User: How does this nanobody sit on its target, probable prefoldin subunit 1 from Schizosaccharomyces?

Target: MQNLASQIQEKAVDSQQQLRTIMVQIAAKERALKISELAKKELEDVGEDKAVYTSLGKMFMKSDLASVRTHLDAEMASLREDIEALQKKQTYHETTASNAEQHLQKIKESIS

Starting nanobody: EVQLVESGGGLVQAGGSLRLSCVASGITDSSTILAWYRQPPGNERDWVATILGDYTEYADSVKGRFTVSRDNAKNTLYLQMNSLEPEDTATYYCWDEDRNIWGQGTLVTVSS

Modelled complex:
Amino acid sequence: MQNLASQIQEKAVDSQQQLRTIMVQIAAKERALKISELAKKELEDVGEDKAVYTSLGKMFMKSDLASVRTHLDAEMASLREDIEALQKKQTYHETTASNAEQHLQKIKESIS
Amino acid sequence: EVQLVESGGGLVQAGGSLRLSCVASGITDSSTILAWYRQPPGNERDWVATILGDYTEYADSVKGRFTVSRDNAKNTLYLQMNSLEPEDTATYYCWDEDRNIWGQGTLVTVSS
């Protein structure tokens, strides 16, 4: 049967698994954010007489510069919110894993 | 945001009893790992008892005399201390392991 120490350890292992997944998710969203930042910077360099195309599935549609900038700004804001939320979860799981190790050691020292 | 506030400490004669309370402000549930630690004067903080759901464990020095419990409806952690000894004199802290949050402590003095 399980005891308290095994339950704490199981929870810590789950947190370590969550941490690995979260780190992958953050990296992916940081890459997407960087791509959007670069796209916005390139649009600042585009002249008004050049066509700008957006993707819709496997199709590209001509759009004006104002609409594209608005879309990029919204996407970047969403990505920043997602990264911030994931960073809070990352901190939570890092804390849980570290505390569990220290706590289990104290319990081990205090039981015979 | 979770904050922990201990209460119930004071002066008690050896052989007496005392019940400590730790009220959690914010969200905690039965899966939260909550613990009591104590710091005797001039010494390091030592583990006393831990609760996770229905699982409990106690340091050998207090086993059989102390009982940890929780009331989820009141978000309150309790430590019932019986057969108190002068060696139990310490500042008692509650701890949320998941979030690494400590209360401010409540002083227990056991006189002979």

Reply: Every structure and binding effect described here is computed, not measured. Numbering runs sequentially along each chain, without an antibody scheme.

The nanobody lies across helices near both ends of the target chain. CDR1 and CDR2 cover target Leu4, Gln7, Ile8 and Lys11, while CDR3 reaches Lys11, Thr96, Asn99, Ala100 and His103. Framework Trp47 rests against target Ile107, Ser110 and Ile111.

User: Nanobody Trp95 lies against target Asn99 and His103, and Arg99 grazes target Tyr92. Does the Trp95His/Arg99Val variant lose affinity?

Reply: No, it gains predicted affinity and becomes the parent, the design that further mutations build on. His95 has no lasting contact and Val99 only brushes the target, but framework Tyr37 now hydrogen-bonds to target His103 and meets Lys106. That may explain the gain, though neither mutation can be credited alone.

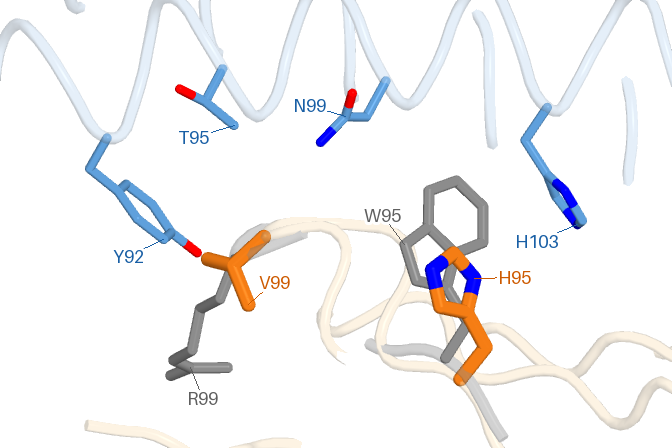
Trp95His/Arg99Val near target Tyr92, Asn99 and His103, with old side chains gray, new ones orange and target residues blue. In every panel, a dashed line is a polar contact in that particular model; the text follows the consensus of the predictions, so the two can differ.

User: Thr50 hydrogen-bonds to target His103 and touches Leu4 and Ile107, Tyr55 covers target Gln2, Asn3, Leu4 and Gln7, and Asn100 grazes target Asn99. Is Thr50Ala/Tyr55Phe/Asn100Lys deleterious to binding?

Reply: Yes, severely so in the prediction, and no reliable binding pose emerges. Alanine cannot make the threonine's hydrogen bond, which is one possible cause.

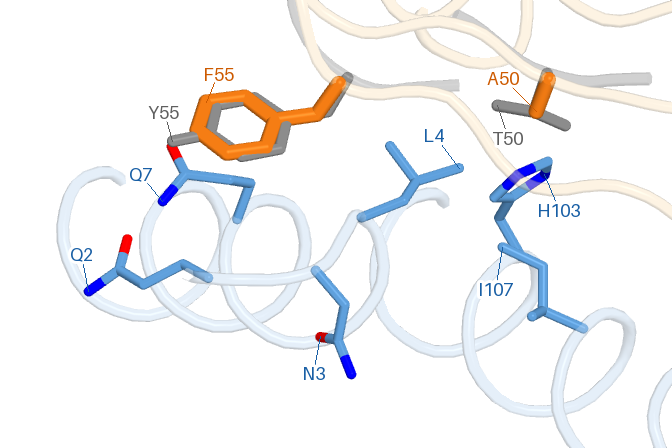
Thr50Ala/Tyr55Phe near target Leu4, Gln7 and His103.

User: Glu97 hydrogen-bonds to target His103 and, through its backbone, to Asn99, which nanobody Asn100 skims. Would swapping in Glu97Leu/Asn100Asp be an upgrade?

Reply: Yes, a predicted upgrade, and this is the new parent. Leu97 keeps the backbone bond and lies against target Asn99 and His103. Asp100 also meets target Asn99, and Asp98 gains a hydrogen bond to target Tyr92. Leucine may be easier to bury against this helix than a charged glutamate, although its effect is not isolated.

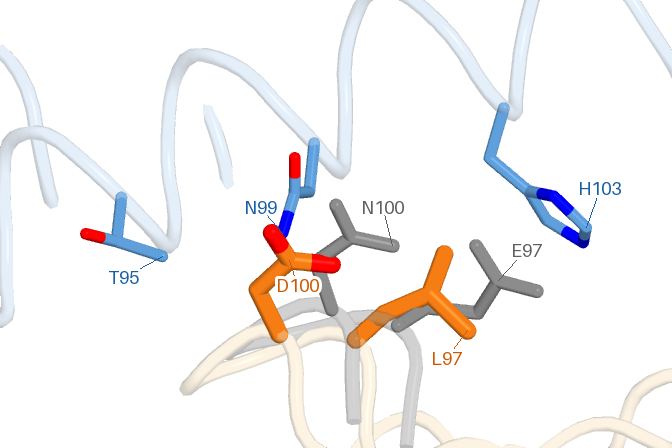
Glu97Leu/Asn100Asp near target Thr95, Asn99 and His103.

User: Thr32 and Ala35 brush target Lys11 and His103 respectively, and Glu57 rests on target Leu4 and Ile111. Does Thr32Tyr/Ala35Asp/Glu57Val lose affinity?

Reply: Yes, predicted affinity falls sharply, leaving no trustworthy pose. Aspartate at 35 may bury a charge, but the other mutations could matter as much.

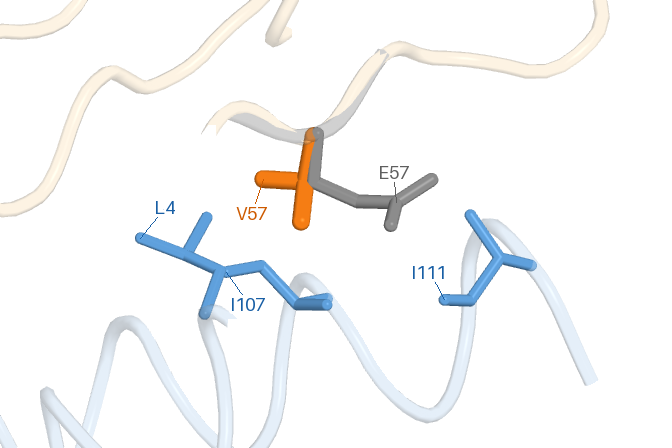
Glu57Val near target Leu4, Ile107 and Ile111, with the variant laid onto the parent's pose.

User: Tyr58 grazes target Ile111, and Leu97 touches target Asn99 and His103. Asp98 forms a salt bridge with target Lys11 and hydrogen bonds with Tyr92 and Thr96. Is Tyr58Lys/Leu97Tyr/Asp98Glu deleterious?

Reply: Yes, it is predicted to be strongly deleterious. Glu98 keeps the salt bridge, but Tyr97 loses target His103 and Asp100 loses target Asn99. The aromatic ring may fit poorly where leucine sits.

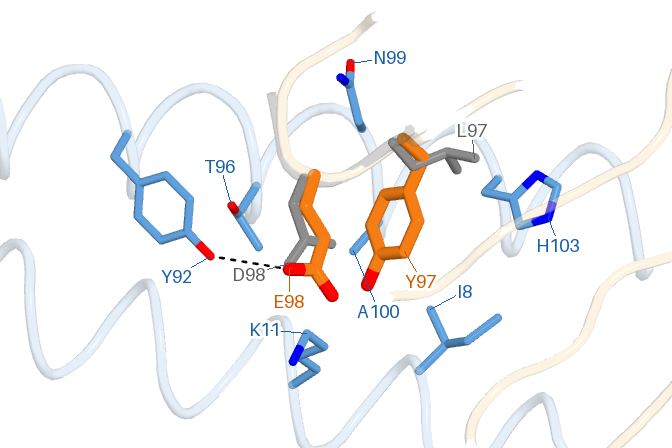
Leu97Tyr/Asp98Glu near target Lys11, Tyr92, Asn99 and His103.

User: Suppose someone swaps in Tyr55Asp/Asp98Tyr/Asp100Arg, replacing residues that meet the target's N-terminus, Lys11 and Asn99 respectively. Is that an upgrade?

Reply: No, a large computed downgrade, with no dependable pose. Removing an aromatic contact and a salt bridge while reversing a charge probably disrupts too much at once.

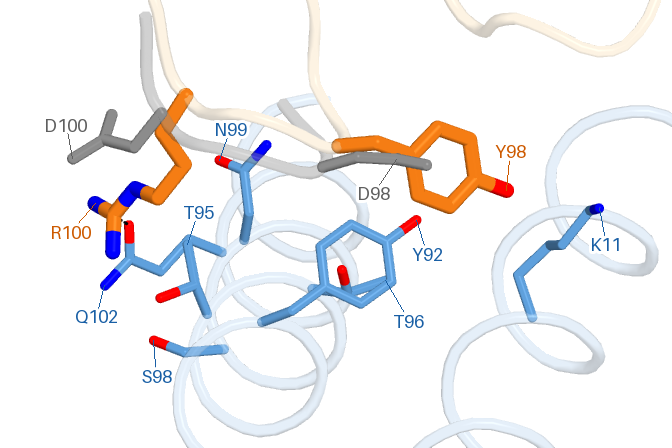
Asp98Tyr/Asp100Arg near target Lys11, Tyr92 and Asn99.

User: Thr50 bonds to target His103, and Asp98 to target Lys11, Tyr92 and Thr96. Does Thr50Tyr/Asp98Tyr lose affinity?

Reply: Yes, a heavy loss is predicted, and the nanobody cannot be placed with confidence. Two bulky rings may crowd sites that hold short polar side chains in the parent.

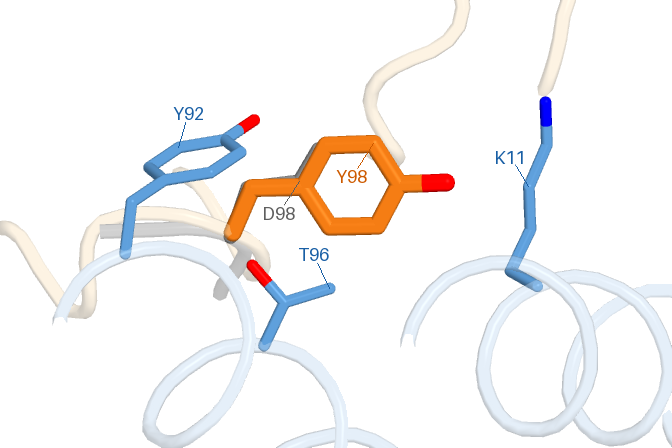
Asp98Tyr near target Lys11, Tyr92 and Thr96.

User: The Ser31 backbone bonds to target Lys11, Val99 touches target Tyr92, and Asp100 touches target Asn99. Is Ser31Asp/Val99Arg/Asp100Asn deleterious?

Reply: No, it is about neutral in the prediction, so the parent stays. Each new residue keeps its predecessor's contact, suggesting that these positions tolerate some change in charge.

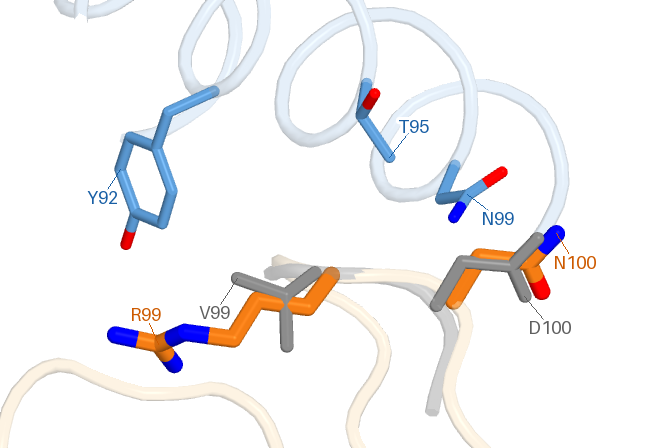
Val99Arg/Asp100Asn near target Tyr92, Thr95 and Asn99.

User: Thr50 sits against target Leu4 and His103, while Tyr58 just reaches target Ile111. Would Thr50Ile/Tyr58Trp be an upgrade?

Reply: No, a steep predicted downgrade, without a credible pose. Isoleucine is branched like threonine but has no hydroxyl to offer target His103. That may be the problem, though the larger Trp58 could contribute.

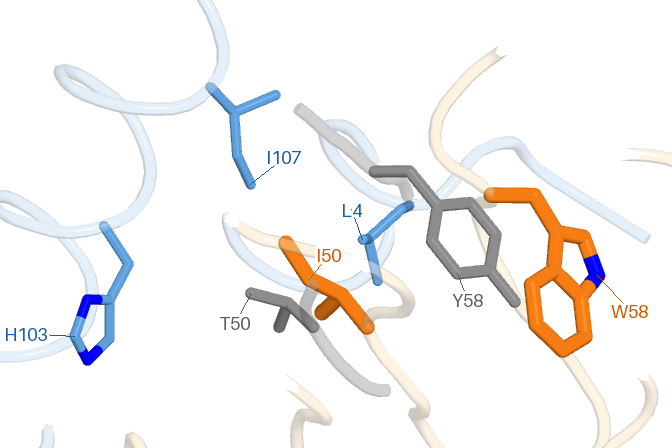
Thr50Ile/Tyr58Trp near target Leu4, His103 and Ile107.

User: Thr32 skims target Lys11, Ile33 rests on target Ile8 and Lys11, and Tyr55 covers the target's N-terminus. Does Thr32Arg/Ile33Arg/Tyr55Ile lose affinity?

Reply: Yes, modelled affinity drops greatly, and the pose is uncertain. Two arginines near target Lys11 plausibly repel it, and one replaces a hydrophobic partner of Ile8.

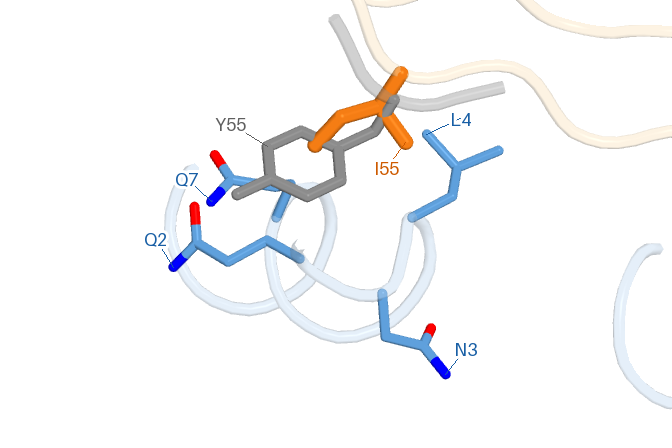
Tyr55Ile near target Gln2, Asn3, Leu4 and Gln7.

User: Tyr55 lies over target Gln2, Asn3, Leu4 and Gln7, and Leu97 over target Asn99 and His103. Is Tyr55Phe/Leu97Ala deleterious?

Reply: Yes, predicted binding is weaker. Phe55 retains the tyrosine's contacts, whereas Ala97 keeps target His103 but loses Asn99. Nanobody Trp47 also leaves His103. The contacts point to alanine being too short, without proving it.

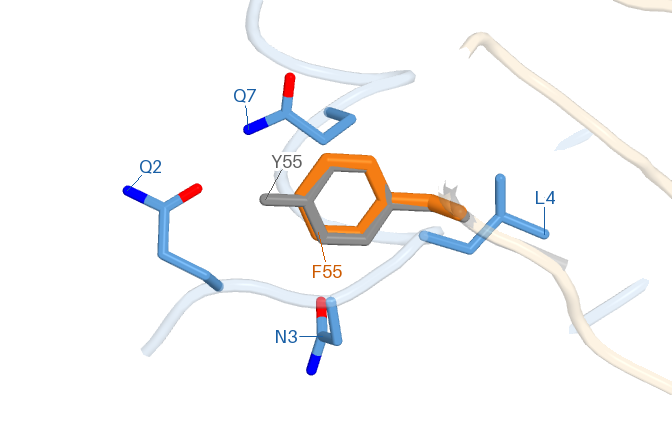
Tyr55Phe near target Gln2, Asn3, Leu4 and Gln7.

User: Ile33 meets target Ile8 and Lys11, and Leu97 meets target Asn99 and His103. Would Ile33Tyr/Leu97Asp improve binding?

Reply: No, it is a major predicted downgrade, with no convincing pose. Both sites may prefer aliphatic side chains, with tyrosine too bulky at one and aspartate costly to bury at the other.

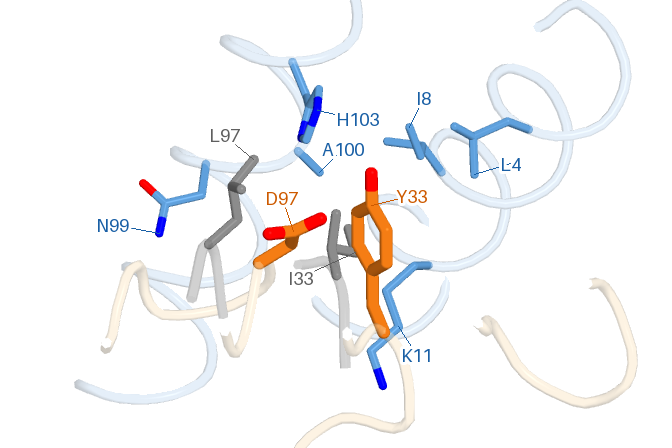
Ile33Tyr/Leu97Asp near target Ile8, Lys11, Asn99 and His103.

User: Ile51 lightly touches target Leu4, part of the N-terminal patch under nanobody Tyr55. Does Ile51Tyr/Tyr55Val lose affinity?

Reply: Yes, affinity is expected to fall. Tyr51 makes no persistent contact, and Val55 keeps target Asn3, Leu4 and Gln7 but misses Gln2. Valine probably covers this patch less fully than a ring does.

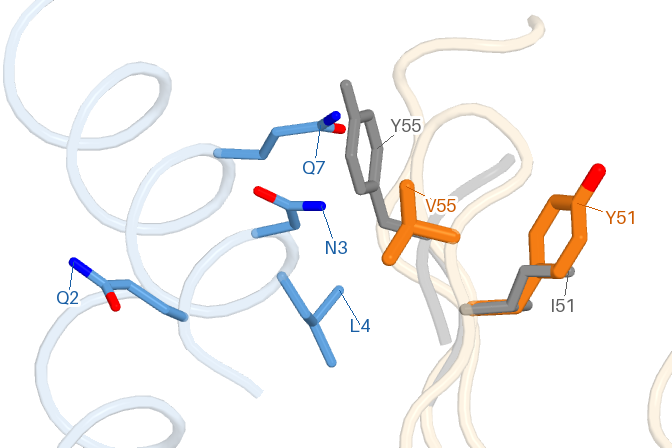
Ile51Tyr/Tyr55Val near target Gln2, Leu4 and Gln7.

User: Ser31 and Ile33 both contact target Lys11, and Leu97 contacts target Asn99 and His103. Is Ser31Ile/Ile33Lys/Leu97Tyr deleterious?

Reply: Yes, highly deleterious to predicted binding. The nanobody adopts a different pose, with Lys33 salt-bridging target Glu75 and Tyr97 meeting target Lys29 and Ala32, while Ile31 has no stable partner. These new contacts likely reflect a spoiled fit at the original site.

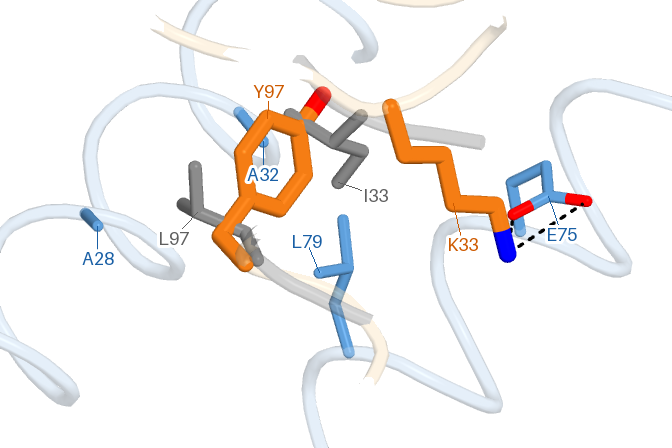
Ile33Lys/Leu97Tyr near target Ala32 and Glu75, with the parent laid onto the variant's pose.

User: Leu52 rests on target Gln7 and Ile8, and Asp98 links target Lys11, Tyr92 and Thr96. Suppose Leu52Gly/Asp98Gln goes in. Is that an upgrade?

Reply: No, computed binding is far worse, and no pose is well supported. Glycine removes a hydrophobic side chain and may loosen CDR2, while glutamine removes a charge. This pair cannot separate those effects.

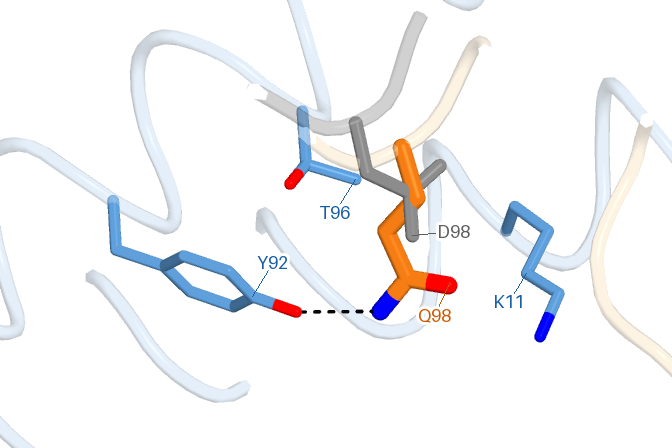
Asp98Gln near target Lys11, Tyr92 and Thr96.

User: Leu52Val/Asp98Pro/Asp100Trp alters those same contacts, plus the one Asp100 makes with target Asn99. Does it lose affinity?

Reply: Yes, by a wide predicted margin, and its placement is unreliable. Valine has less reach, and proline may distort the backbone that bonds to target Thr96.

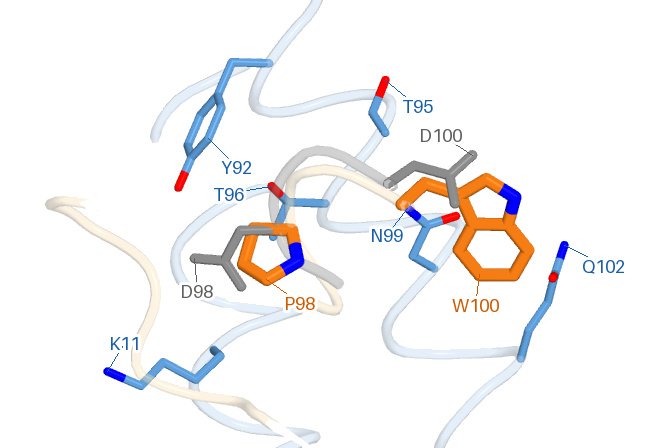
Asp98Pro/Asp100Trp near target Tyr92, Thr96 and Asn99.

User: Leu52 touches target Gln7 and Ile8, His95 has no regular partner, and Asp98 bonds to target Lys11, Tyr92 and Thr96. Is Leu52Tyr/His95Trp/Asp98Gln deleterious?

Reply: No, it is predicted to be advantageous and becomes the parent. Tyr52 keeps the leucine's contacts, and the restored Trp95 again lies on target Asn99 and His103. Gln98 gives up the salt bridge but rests against target Tyr92 and Thr96, keeping a backbone bond to Thr96.

The added aromatic surface may drive the gain, though no mutation is isolated. The salt bridge is dispensable in this setting, which casts suspicion on glycine in Leu52Gly/Asp98Gln.

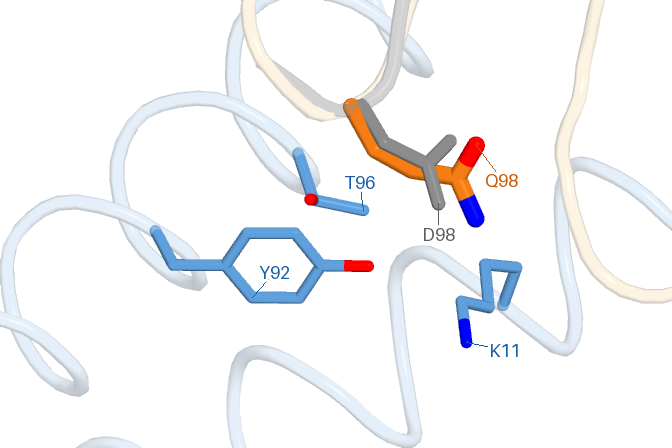
Asp98Gln near target Lys11, Tyr92 and Thr96.

User: Ala35 grazes target His103, and Leu97 now covers target Asn99, Ala100 and His103. Would Ala35Pro/Leu97Tyr be an upgrade?

Reply: No, a large predicted downgrade. Pro35 meets target His103, but Tyr97 loses it, and both Ile33 and Tyr52 lose target Ile8. Tyrosine again seems a poor fit at 97, and proline may also strain the nanobody's backbone.

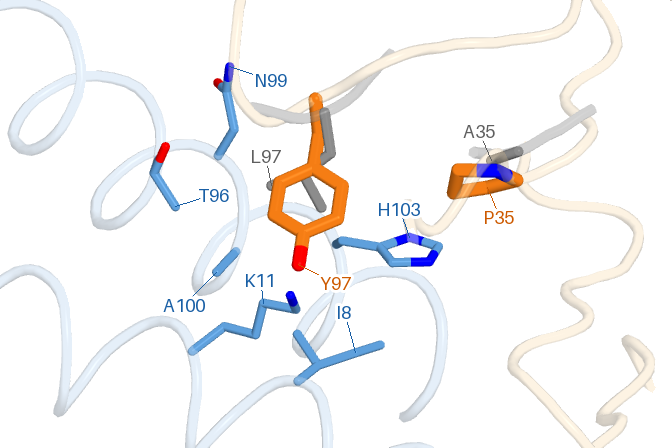
Ala35Pro/Leu97Tyr near target Ile8, Asn99, Ala100 and His103.

User: Which design comes out best overall?

Reply: The one carrying Leu52Tyr/Glu97Leu/Asp98Gln/Arg99Val/Asn100Asp relative to the start, with position 95 back to tryptophan. Its predicted binding is far better than the starting design's, and its interface is modelled with confidence.

Final nanobody: EVQLVESGGGLVQAGGSLRLSCVASGITDSSTILAWYRQPPGNERDWVATIYGDYTEYADSVKGRFTVSRDNAKNTLYLQMNSLEPEDTATYYCWDLQVDIWGQGTLVTVSS

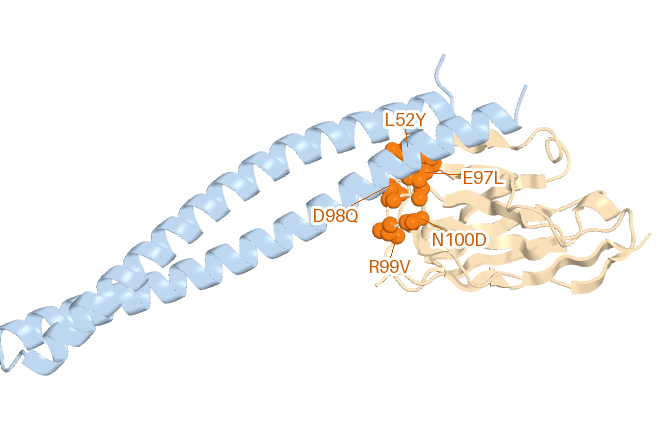
The whole final complex, with the target pale blue, the nanobody pale orange and side chains that differ from the start as orange spheres.

User: What does this target want from a binder?

Reply: The predictions favor hydrophobic and aromatic cover over both helices, supported by hydrogen bonds. On the target's N-terminal side, that means aliphatic Ile33 against Ile8 and Lys11, tyrosine or leucine at 52 against Gln7 and Ile8, and a ring at 55 over the first residues.

Target His103 is the hub on the other helix. Nanobody Thr50 and Tyr37 hydrogen-bond to it, while Trp47, Trp95 and Leu97 surround it. The backbone at 97 and 98 bonds to target Asn99 and Thr96, and position 98 need not be charged. The framework extends the interface, with Asp46 salt-bridging target Lys106 and Asp60 bonding to target Ser110 and Ser112. Nanobody positions 31, 99 and 100 appear to allow some variation.

The predictions disfavor variants that replace Thr50, put a positive or aromatic residue at 33, shrink 52, remove the ring at 55, or put tyrosine, alanine or aspartate at 97. The same goes for aspartate or proline at 35, and tyrosine or proline at 98. All of these occur alongside other mutations, so the recurring patterns, especially keeping Thr50 and Leu97, are the firmest guide.